# Mutations in a minibinder designed against a staphylococcal TIGR01741 family protein

Target, a TIGR01741 family protein from Staphylococcus (possibly one domain of it): MTFEEKLSQMYNKIASEISGMIPVEWEQVFTIAYVTDQAGEVIFNYTKPGSDELNYYSDIPKDCNVSKDIFKNSWYKVYRMFEELRETFKEEELEPWTSCEFDFTRDGKLNVSFDYIDWVNSEFG

Starting minibinder: MSEPSREERKARHNFMARLMVLVERMARGDFDEDEFERAAVEIAGEDDAEGFIFSVLDAYRRRNQ

Predicted starting complex, target first:
Amino acid sequence: MTFEEKLSQMYNKIASEISGMIPVEWEQVFTIAYVTDQAGEVIFNYTKPGSDELNYYSDIPKDCNVSKDIFKNSWYKVYRMFEELRETFKEEELEPWTSCEFDFTRDGKLNVSFDYIDWVNSEFG
Amino acid sequence: MSEPSREERKARHNFMARLMVLVERMARGDFDEDEFERAAVEIAGEDDAEGFIFSVLDAYRRRNQ
């Protein structure tokens, strides 16, 4: 399996898992994942059909009456998938990214981009 | 496709940078877990800090097994 084919499979799994965390109709999902060897974070927002309003992922348990424990477990699984994605870069001897923007639509469009920010020494203007 | 503003994206990167400083301090032994968690919540708020805290503690536990 080529590196690109492996990435495509991993991307599909990640999108499937994130969309499974959204228990209402949605149209667009905007995700950013931060991953290092010691820590990480995954944030996503979604839109509802016909609206540009962003709905924040951490409001889902309250807004959609989802068990917080179930939501946390799904969140951790998504985070582990992003960790595994970063490990694939290391296995291919590529520089491991530190953030990943992972955006997708209900009709299957996907945009993925990586950044290599040194979080400890970074400067935001 | 519409995404949060450039300013919001910068703000997210900035809080992540501040959180990573806490990870270094915890590794040095400056904090116990409770102190680390409180500092992370102060920076990111409870909702965003929860996942970050989980990731840090999980990584720490995995390395110490």
């Amino acid at each position: 399996m080529t590196f690109e084919e492996k990435l495509s499979q991993m991307y599909n799994k990640i999108a499937s898992e994130i969309s499974g965390m959204i228990p209402v109709e949605w149209e667009q999902v905007f995700t950013i994942a931060y991953v290092t060897d010691q820590a990480g974070e995954v944030i996503f927002n979604y839109t509802k059909p016909g609206s540009d309003e962003l709905n924040y992922y951490s409001d889902i348990p309250k807004d959609c009456n989802v068990s917080k424990d179930i939501f946390k477990n799904s969140w951790y699984k998504v985070y582990r998938m992003f960790e595994e994605l970063r490990e694939t870069f290391k296995e291919e001897e590529l520089e491991p990214w530190t953030s990943c923007e992972f955006d997708f639509t209900r009709d299957g469009k996907l945009n993925v981009s990586f950044d290599y920010i040194d979080w400890v020494n970074s400067e935001f203007g | 496709m519409s995404e949060p503003s450039r300013e919001e994206r910068k703000a997210r990167h900035n809080f992540m940078a501040r959180l990573m400083v806490l990870v270094e301090r915890m590794a040095r032994g400056d904090f116990d877990e409770d102190e680390f968690e409180r500092a992370a919540v102060e920076i990111a708020g409870e909702d965003d800090a929860e996942g970050f805290i989980f990731s840090v503690l999980d990584a720490y536990r995995r390395r110490n097994q």

All structures and effects on binding described here were computed by structure prediction, not measured in a laboratory.

## Trial 1: S5L and H13R

In the binder's first helix, S5 had no lasting contact with the target, while H13 lay against target Y34, I117 and W119. Together, S5L and H13R gave a large predicted gain and were carried forward. L5 reached target F30 and L54, whereas R13 retained only W119. Leucine plausibly covered a hydrophobic patch that serine had left bare, although the two mutations were not separated here.

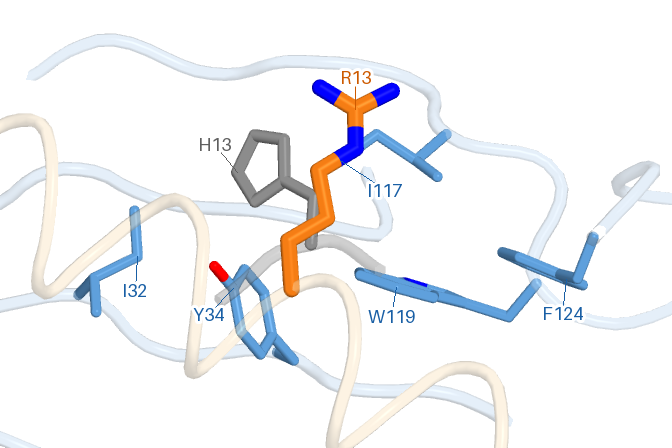
H13R near target Y34, I117 and W119, with the old side chain in gray, the new one in orange and target residues in blue. In every panel, a dashed line is a polar contact in that particular model; a bond that most other predictions lack is treated as absent in the text.

## Trial 2: L5R and D48E

Binder L5 rested on target F30 and L54, and D48, in the third helix, only grazed target E41 and S58. With L5R and D48E, predicted binding was weaker, and both were dropped. R5 formed a salt bridge with target D103 but left L54, while E48 met target Y57 and hydrogen-bonded to S58. The new polar contacts may not have repaid the lost hydrophobic one, but either mutation could have been responsible.

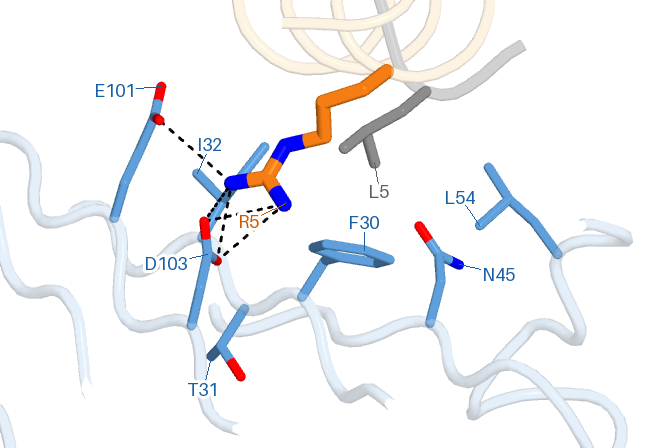
L5R with target F30, L54, E101 and D103.

## Trial 3: E8Q

E8, in the binder's first helix, touched target I43 and Y56. E8Q left predicted binding essentially unchanged and was not kept. Glutamine held Y56 and exchanged the I43 contact for a hydrogen bond to target N45, suggesting that the negative charge mattered little.

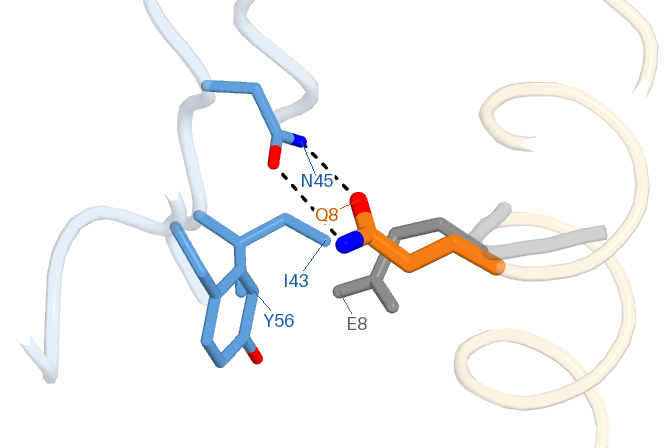
E8Q with target I43, N45 and Y56.

## Trial 4: R13Y and S55Y

Binder R13 leaned on target W119. S55, in the third helix, sat against target A39, G40 and Y79 and hydrogen-bonded to the G40 backbone. R13Y with S55Y caused a large predicted loss and was discarded. The model could not place this binder reliably, so no new contacts could be assigned. Tyrosine may have been too bulky for the space around S55, though R13Y could also have contributed.

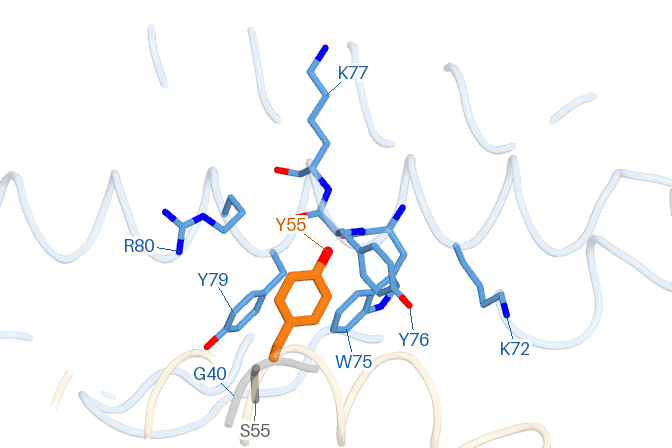
S55Y, laid onto the earlier design's pose, with target G40, W75, Y76 and Y79.

## Trial 5: N14S and M16F

In the binder's first helix, N14 made no persistent target contact, and M16 touched target Y34 and W119. The N14S, M16F variant ranked better and became the best design so far. S14 likewise stayed off the target, but F16 added target T36, G40 and E41 to methionine's contacts. Binder D48 also gained a hydrogen bond to target Y57. A rigid ring filling the space beside two target aromatics was the likelier explanation, although M16F was not tested alone.

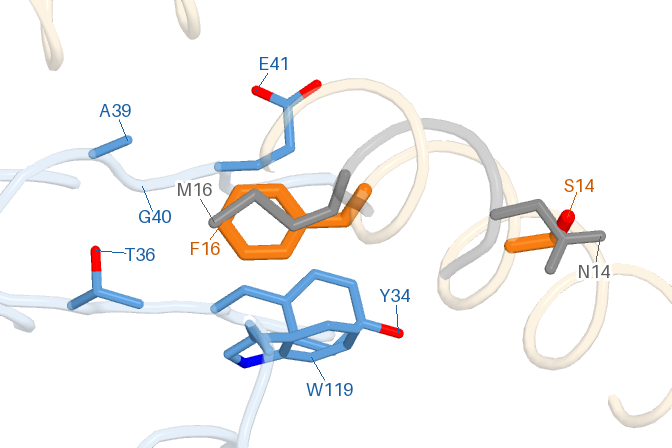
M16F, made together with N14S, among target Y34, T36, G40, E41 and W119.

## Trial 6: S55T

Binder S55 still contacted target A39, G40 and Y79, with its hydrogen bond to the G40 backbone. S55T ranked about level with the best design so far and was not adopted. Threonine preserved all these interactions and also reached target W75. The site apparently had room for an extra methyl group but gained little from it.

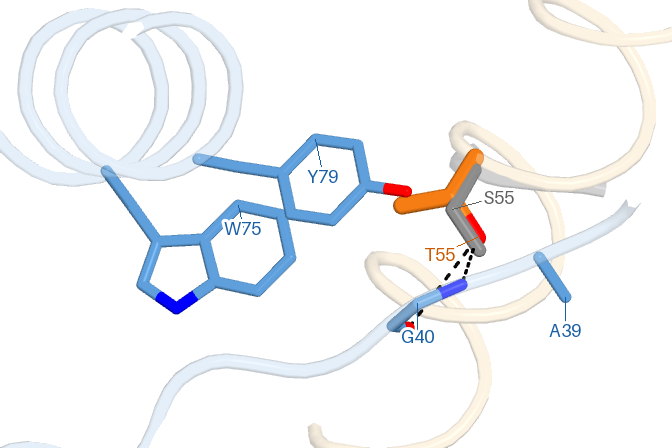
S55T with target A39, G40, W75 and Y79.

## Trial 7: F16W

Binder F16 was surrounded by target Y34, T36, G40, E41 and W119. F16W was predicted to impair binding, so phenylalanine stayed. Tryptophan kept most of these neighbors but traded T36 for target A39. The larger indole probably had to sit differently in a space that phenylalanine already filled well.

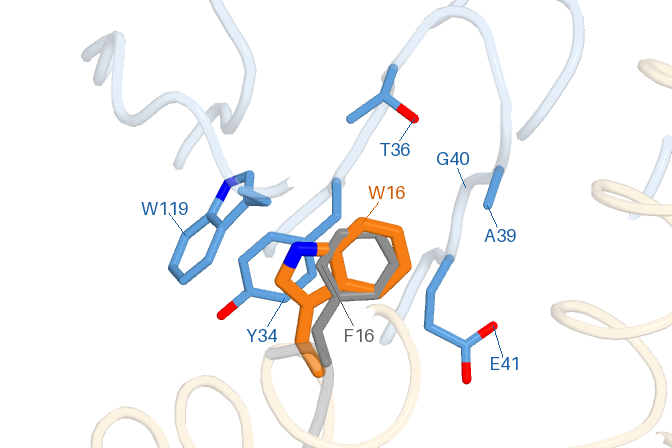
F16W with target Y34, T36, A39, G40, E41 and W119.

## Trial 8: E8Q

In the design now carrying S14 and F16, binder E8 touched only target Y56. Repeating E8Q made no appreciable difference to predicted binding, and glutamate was retained. Q8 again contacted Y56 and hydrogen-bonded to target N45, so the acid and the amide appeared interchangeable in both backgrounds.

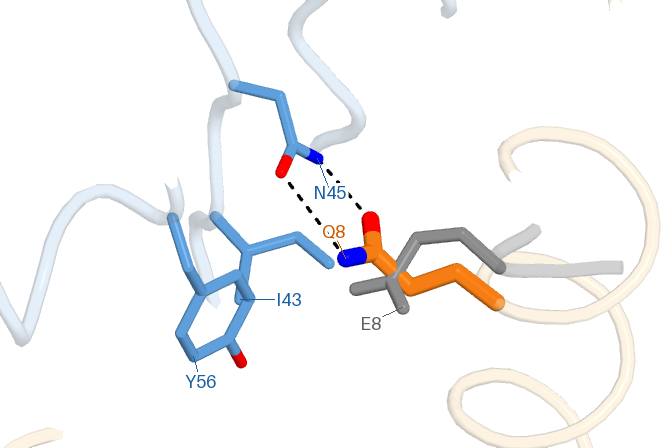
E8Q in the later design, with target I43, N45 and Y56.

## Trial 9: R13H

Binder R13 lay against target W119 and made a backbone hydrogen bond with target Y34. R13H, which restored the starting residue, was predicted to improve binding and was carried forward. Histidine kept both interactions, added another hydrogen bond to Y34, and nestled against Y34 and target F124. Binder R12 also engaged Y34, and binder M20 reached target V120. A compact polar ring seemed to suit this aromatic cluster better than a long, charged chain. In hindsight, this pointed to S5L as the source of the predicted gain in trial 1.

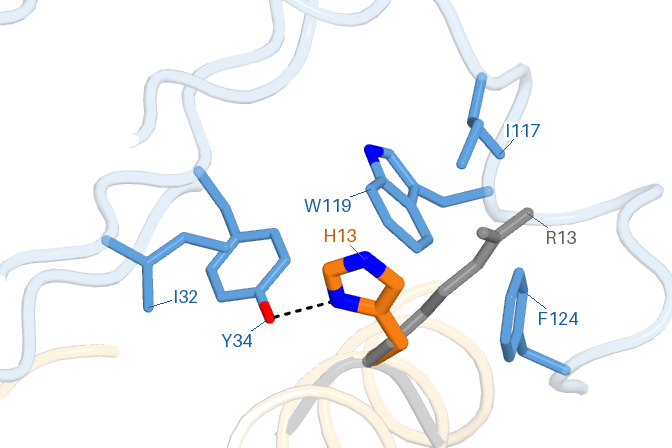
R13H with target Y34, W119 and F124.

## Trial 10: H13R and A27I

Binder H13 contacted target Y34, W119 and F124, whereas A27, farther along the same helix, had no stable partner on the target. With H13R and A27I, the design ranked far worse and was set aside. R13 touched target I117 and W119 but kept only its backbone hydrogen bond with Y34, and binder R12 lost Y34 as well. I27 merely brushed target Q38. The result agreed with the preference for histidine in trial 9, and its greater size hinted at a further cost from isoleucine.

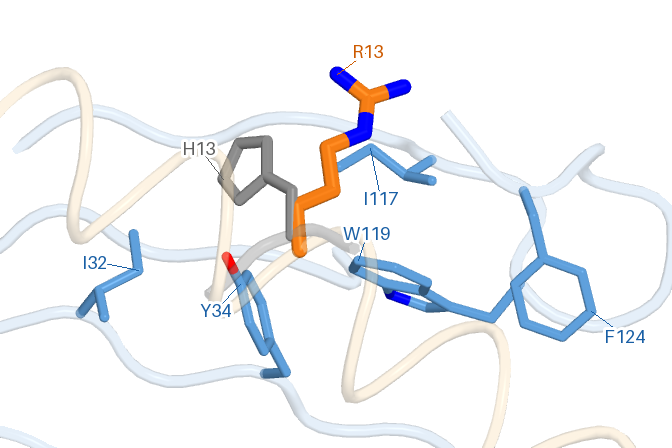
H13R with target Y34, I117, W119 and F124.

## Trial 11: M20A and V56A

M20, in the binder's first helix, lay against target T36, W119 and V120, and V56, in its third, touched target A39. Combining M20A and V56A produced a large predicted loss, and neither was kept. A20 scarcely reached W119 and V120, and A56 only skimmed target Q38 and A39. Shortening both hydrophobic side chains probably left gaps against the target's loops, though the share of each was unresolved.

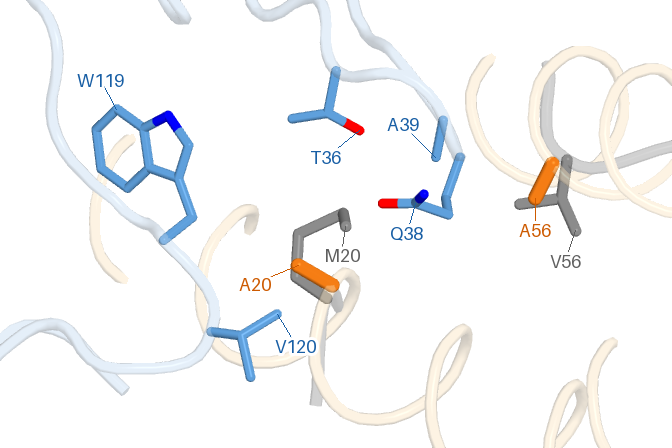
M20A and V56A with target T36, Q38, A39, W119 and V120.

## Trial 12: E50Q and F52D

In the binder's third helix, E50 formed a salt bridge with target K72, and F52 rested on target A39. The E50Q, F52D variant underperformed in silico by a wide margin and was rejected. The binder shifted on the target, and Q50 lost contact with it. D52 hydrogen-bonded to target Y57 but brought its negative charge close to target E41. The broken salt bridge, the missing aromatic ring and charge repulsion could each have contributed.

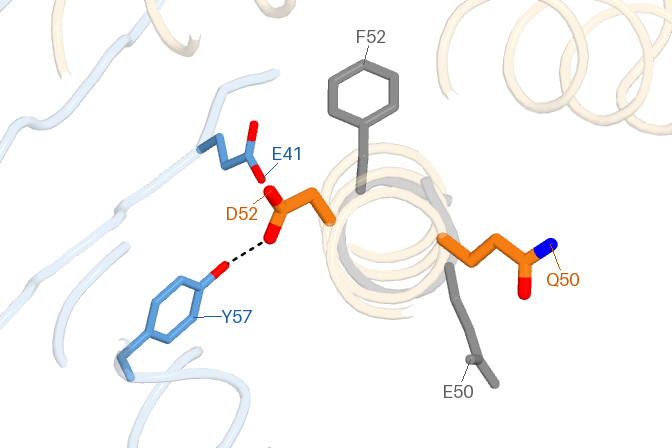
F52D, made together with E50Q, near target E41 and Y57, with the old binder laid onto the new pose.

## Trial 13: R9K

R9, in the binder's first helix, formed salt bridges with target E101 and D103, touched target I32 and hydrogen-bonded to the backbone of target T31. R9K was predicted to be roughly neutral, and arginine remained. Lysine kept the I32 contact and the E101 salt bridge but lost the other two interactions. A long, positively charged side chain reaching E101 appeared to be sufficient.

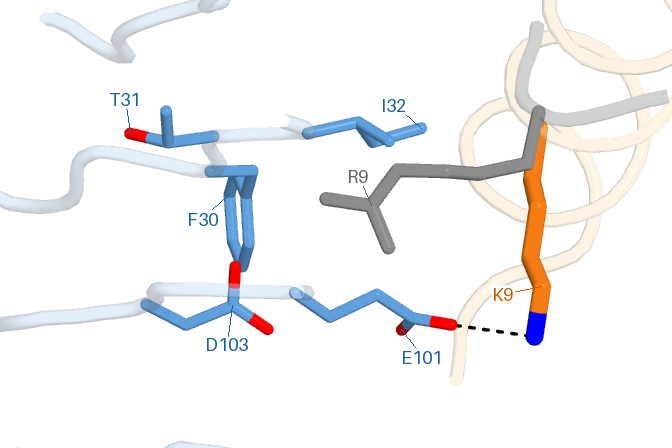
R9K with target T31, I32, E101 and D103.

## Trial 14: D48N

Binder D48 touched and hydrogen-bonded to target Y57, while lying near the similarly charged target E41. D48N ranked worse and was dropped. N48 lost Y57 and made only glancing contact with target E41 and S58, and neighboring binder D47 lost its contact with S58. The carboxylate's hydrogen bond may have been worth more than relief from repulsion by E41.

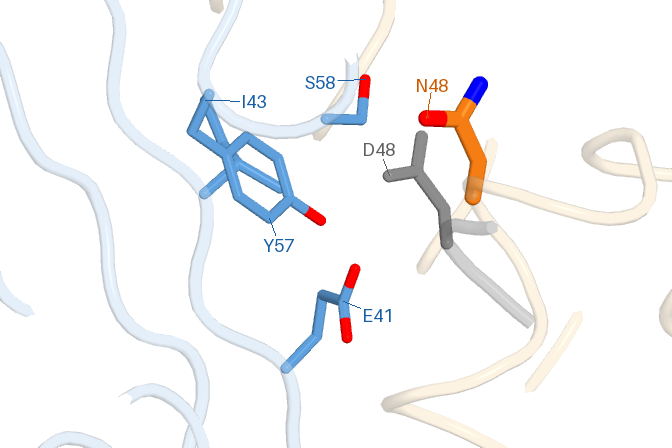
D48N with target E41, Y57 and S58.

## Trial 15: D48S

D48S replaced the same binder aspartate, the partner of target Y57, with a shorter, uncharged residue. It gave a predicted loss and was not retained. S48 hardly reached target E41 or Y57, the hydrogen bond disappeared, and binder D47 again left target S58. Both uncharged replacements therefore suggested that aspartate helped hold this part of the third helix against the target.

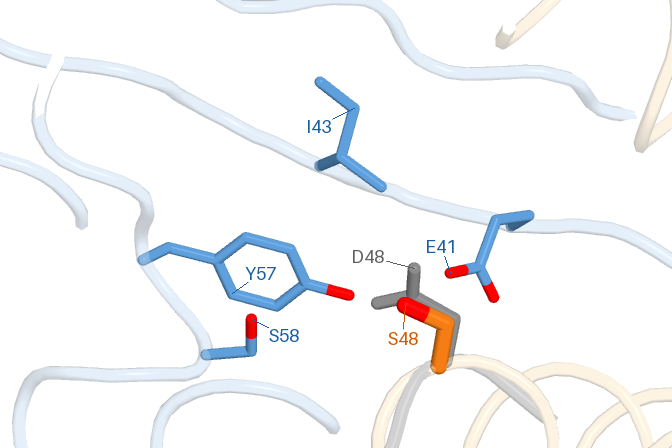
D48S with target E41, Y57 and S58.

## Trial 16: D47S and F54W

In the binder's third helix, D47 touched target S58, and F54 lay against target Y76. D47S with F54W performed about as well in silico as the best design so far, which stayed in place. S47 only grazed S58, while W54 spread across target W75, Y76, Y79 and R80. Either both mutations mattered little, or the wider aromatic contact offset a cost at position 47.

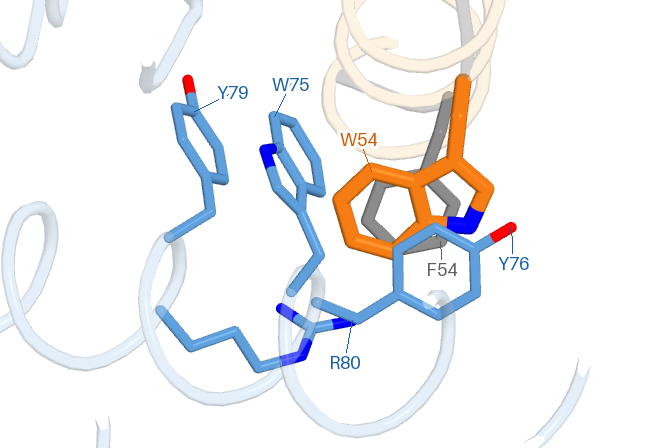
F54W with target W75, Y76, Y79 and R80.

## Trial 17: F54M

F54M exchanged the binder ring resting on target Y76 for a flexible hydrophobic chain. Predicted binding was much the same, and the mutation was not taken forward. M54 touched target K72 and Y76, while binder D58 swapped a salt bridge with target R80 for a hydrogen bond to Y76. This face of the target helix seemed to accept hydrophobic residues of different shapes.

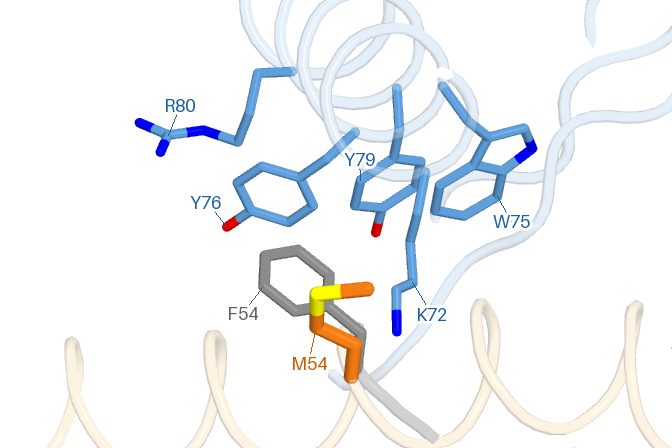
F54M with target K72 and Y76.

## Trial 18: F16M and A59Y

Binder F16 contacted target Y34, T36, G40, E41 and W119, and A59, in the third helix, touched target Q38. With F16M and A59Y, predicted binding was much weaker, and both were discarded. M16 retained only Y34 and W119, and binder R12 lost its backbone hydrogen bond with Y34. Y59 met target D37 and Q38. Poorer filling at position 16 was consistent with trial 5, but tyrosine may also have crowded the target loop.

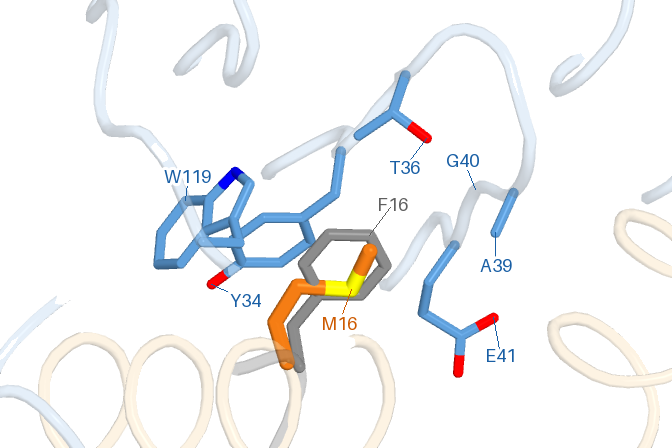
F16M with target Y34, T36, G40, E41 and W119.

## The final design

The best design overall came from trial 9. It differed from the start by S5L, N14S and M16F, ranked far better, and had a confidently predicted interface.

Final minibinder: MSEPLREERKARHSFFARLMVLVERMARGDFDEDEFERAAVEIAGEDDAEGFIFSVLDAYRRRNQ

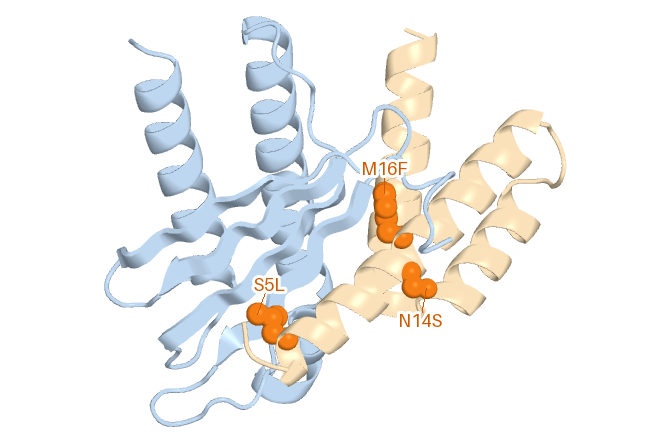
The whole final complex, with the target in pale blue, the binder in pale orange and the side chains that differ from the start as orange spheres.

## What the predictions favored against this target

Along the binder's first helix, the predictions favored histidine at 13 and phenylalanine at 16, fitted against target Y34 and W119. Arginine at 13 and tryptophan at 16 each ranked worse. The best designs also had leucine at 5 against target F30, methionine at 20 against target W119 and V120, and a positive residue at 9 near target E101, where lysine served as well as arginine.

Along the third helix, the predictions favored aspartate at 48, hydrogen-bonded to target Y57, and accepted serine or threonine at 55 beside the target G40 backbone. Paired mutations suggested keeping glutamate at 50 opposite target K72, and hydrophobic residues at 52 and 56 against target A39. Binder positions 8 and 54 were more permissive, and extra contacts there brought no predicted gain.

The clearest changes to avoid were those that lost the histidine, enlarged the ring at 16 or removed the charge at 48. Alanines at 20 and 56, an acid at 52 near target E41, and bulky residues at 27, 55 or 59 all appeared in variants with large predicted losses, although none was tested alone.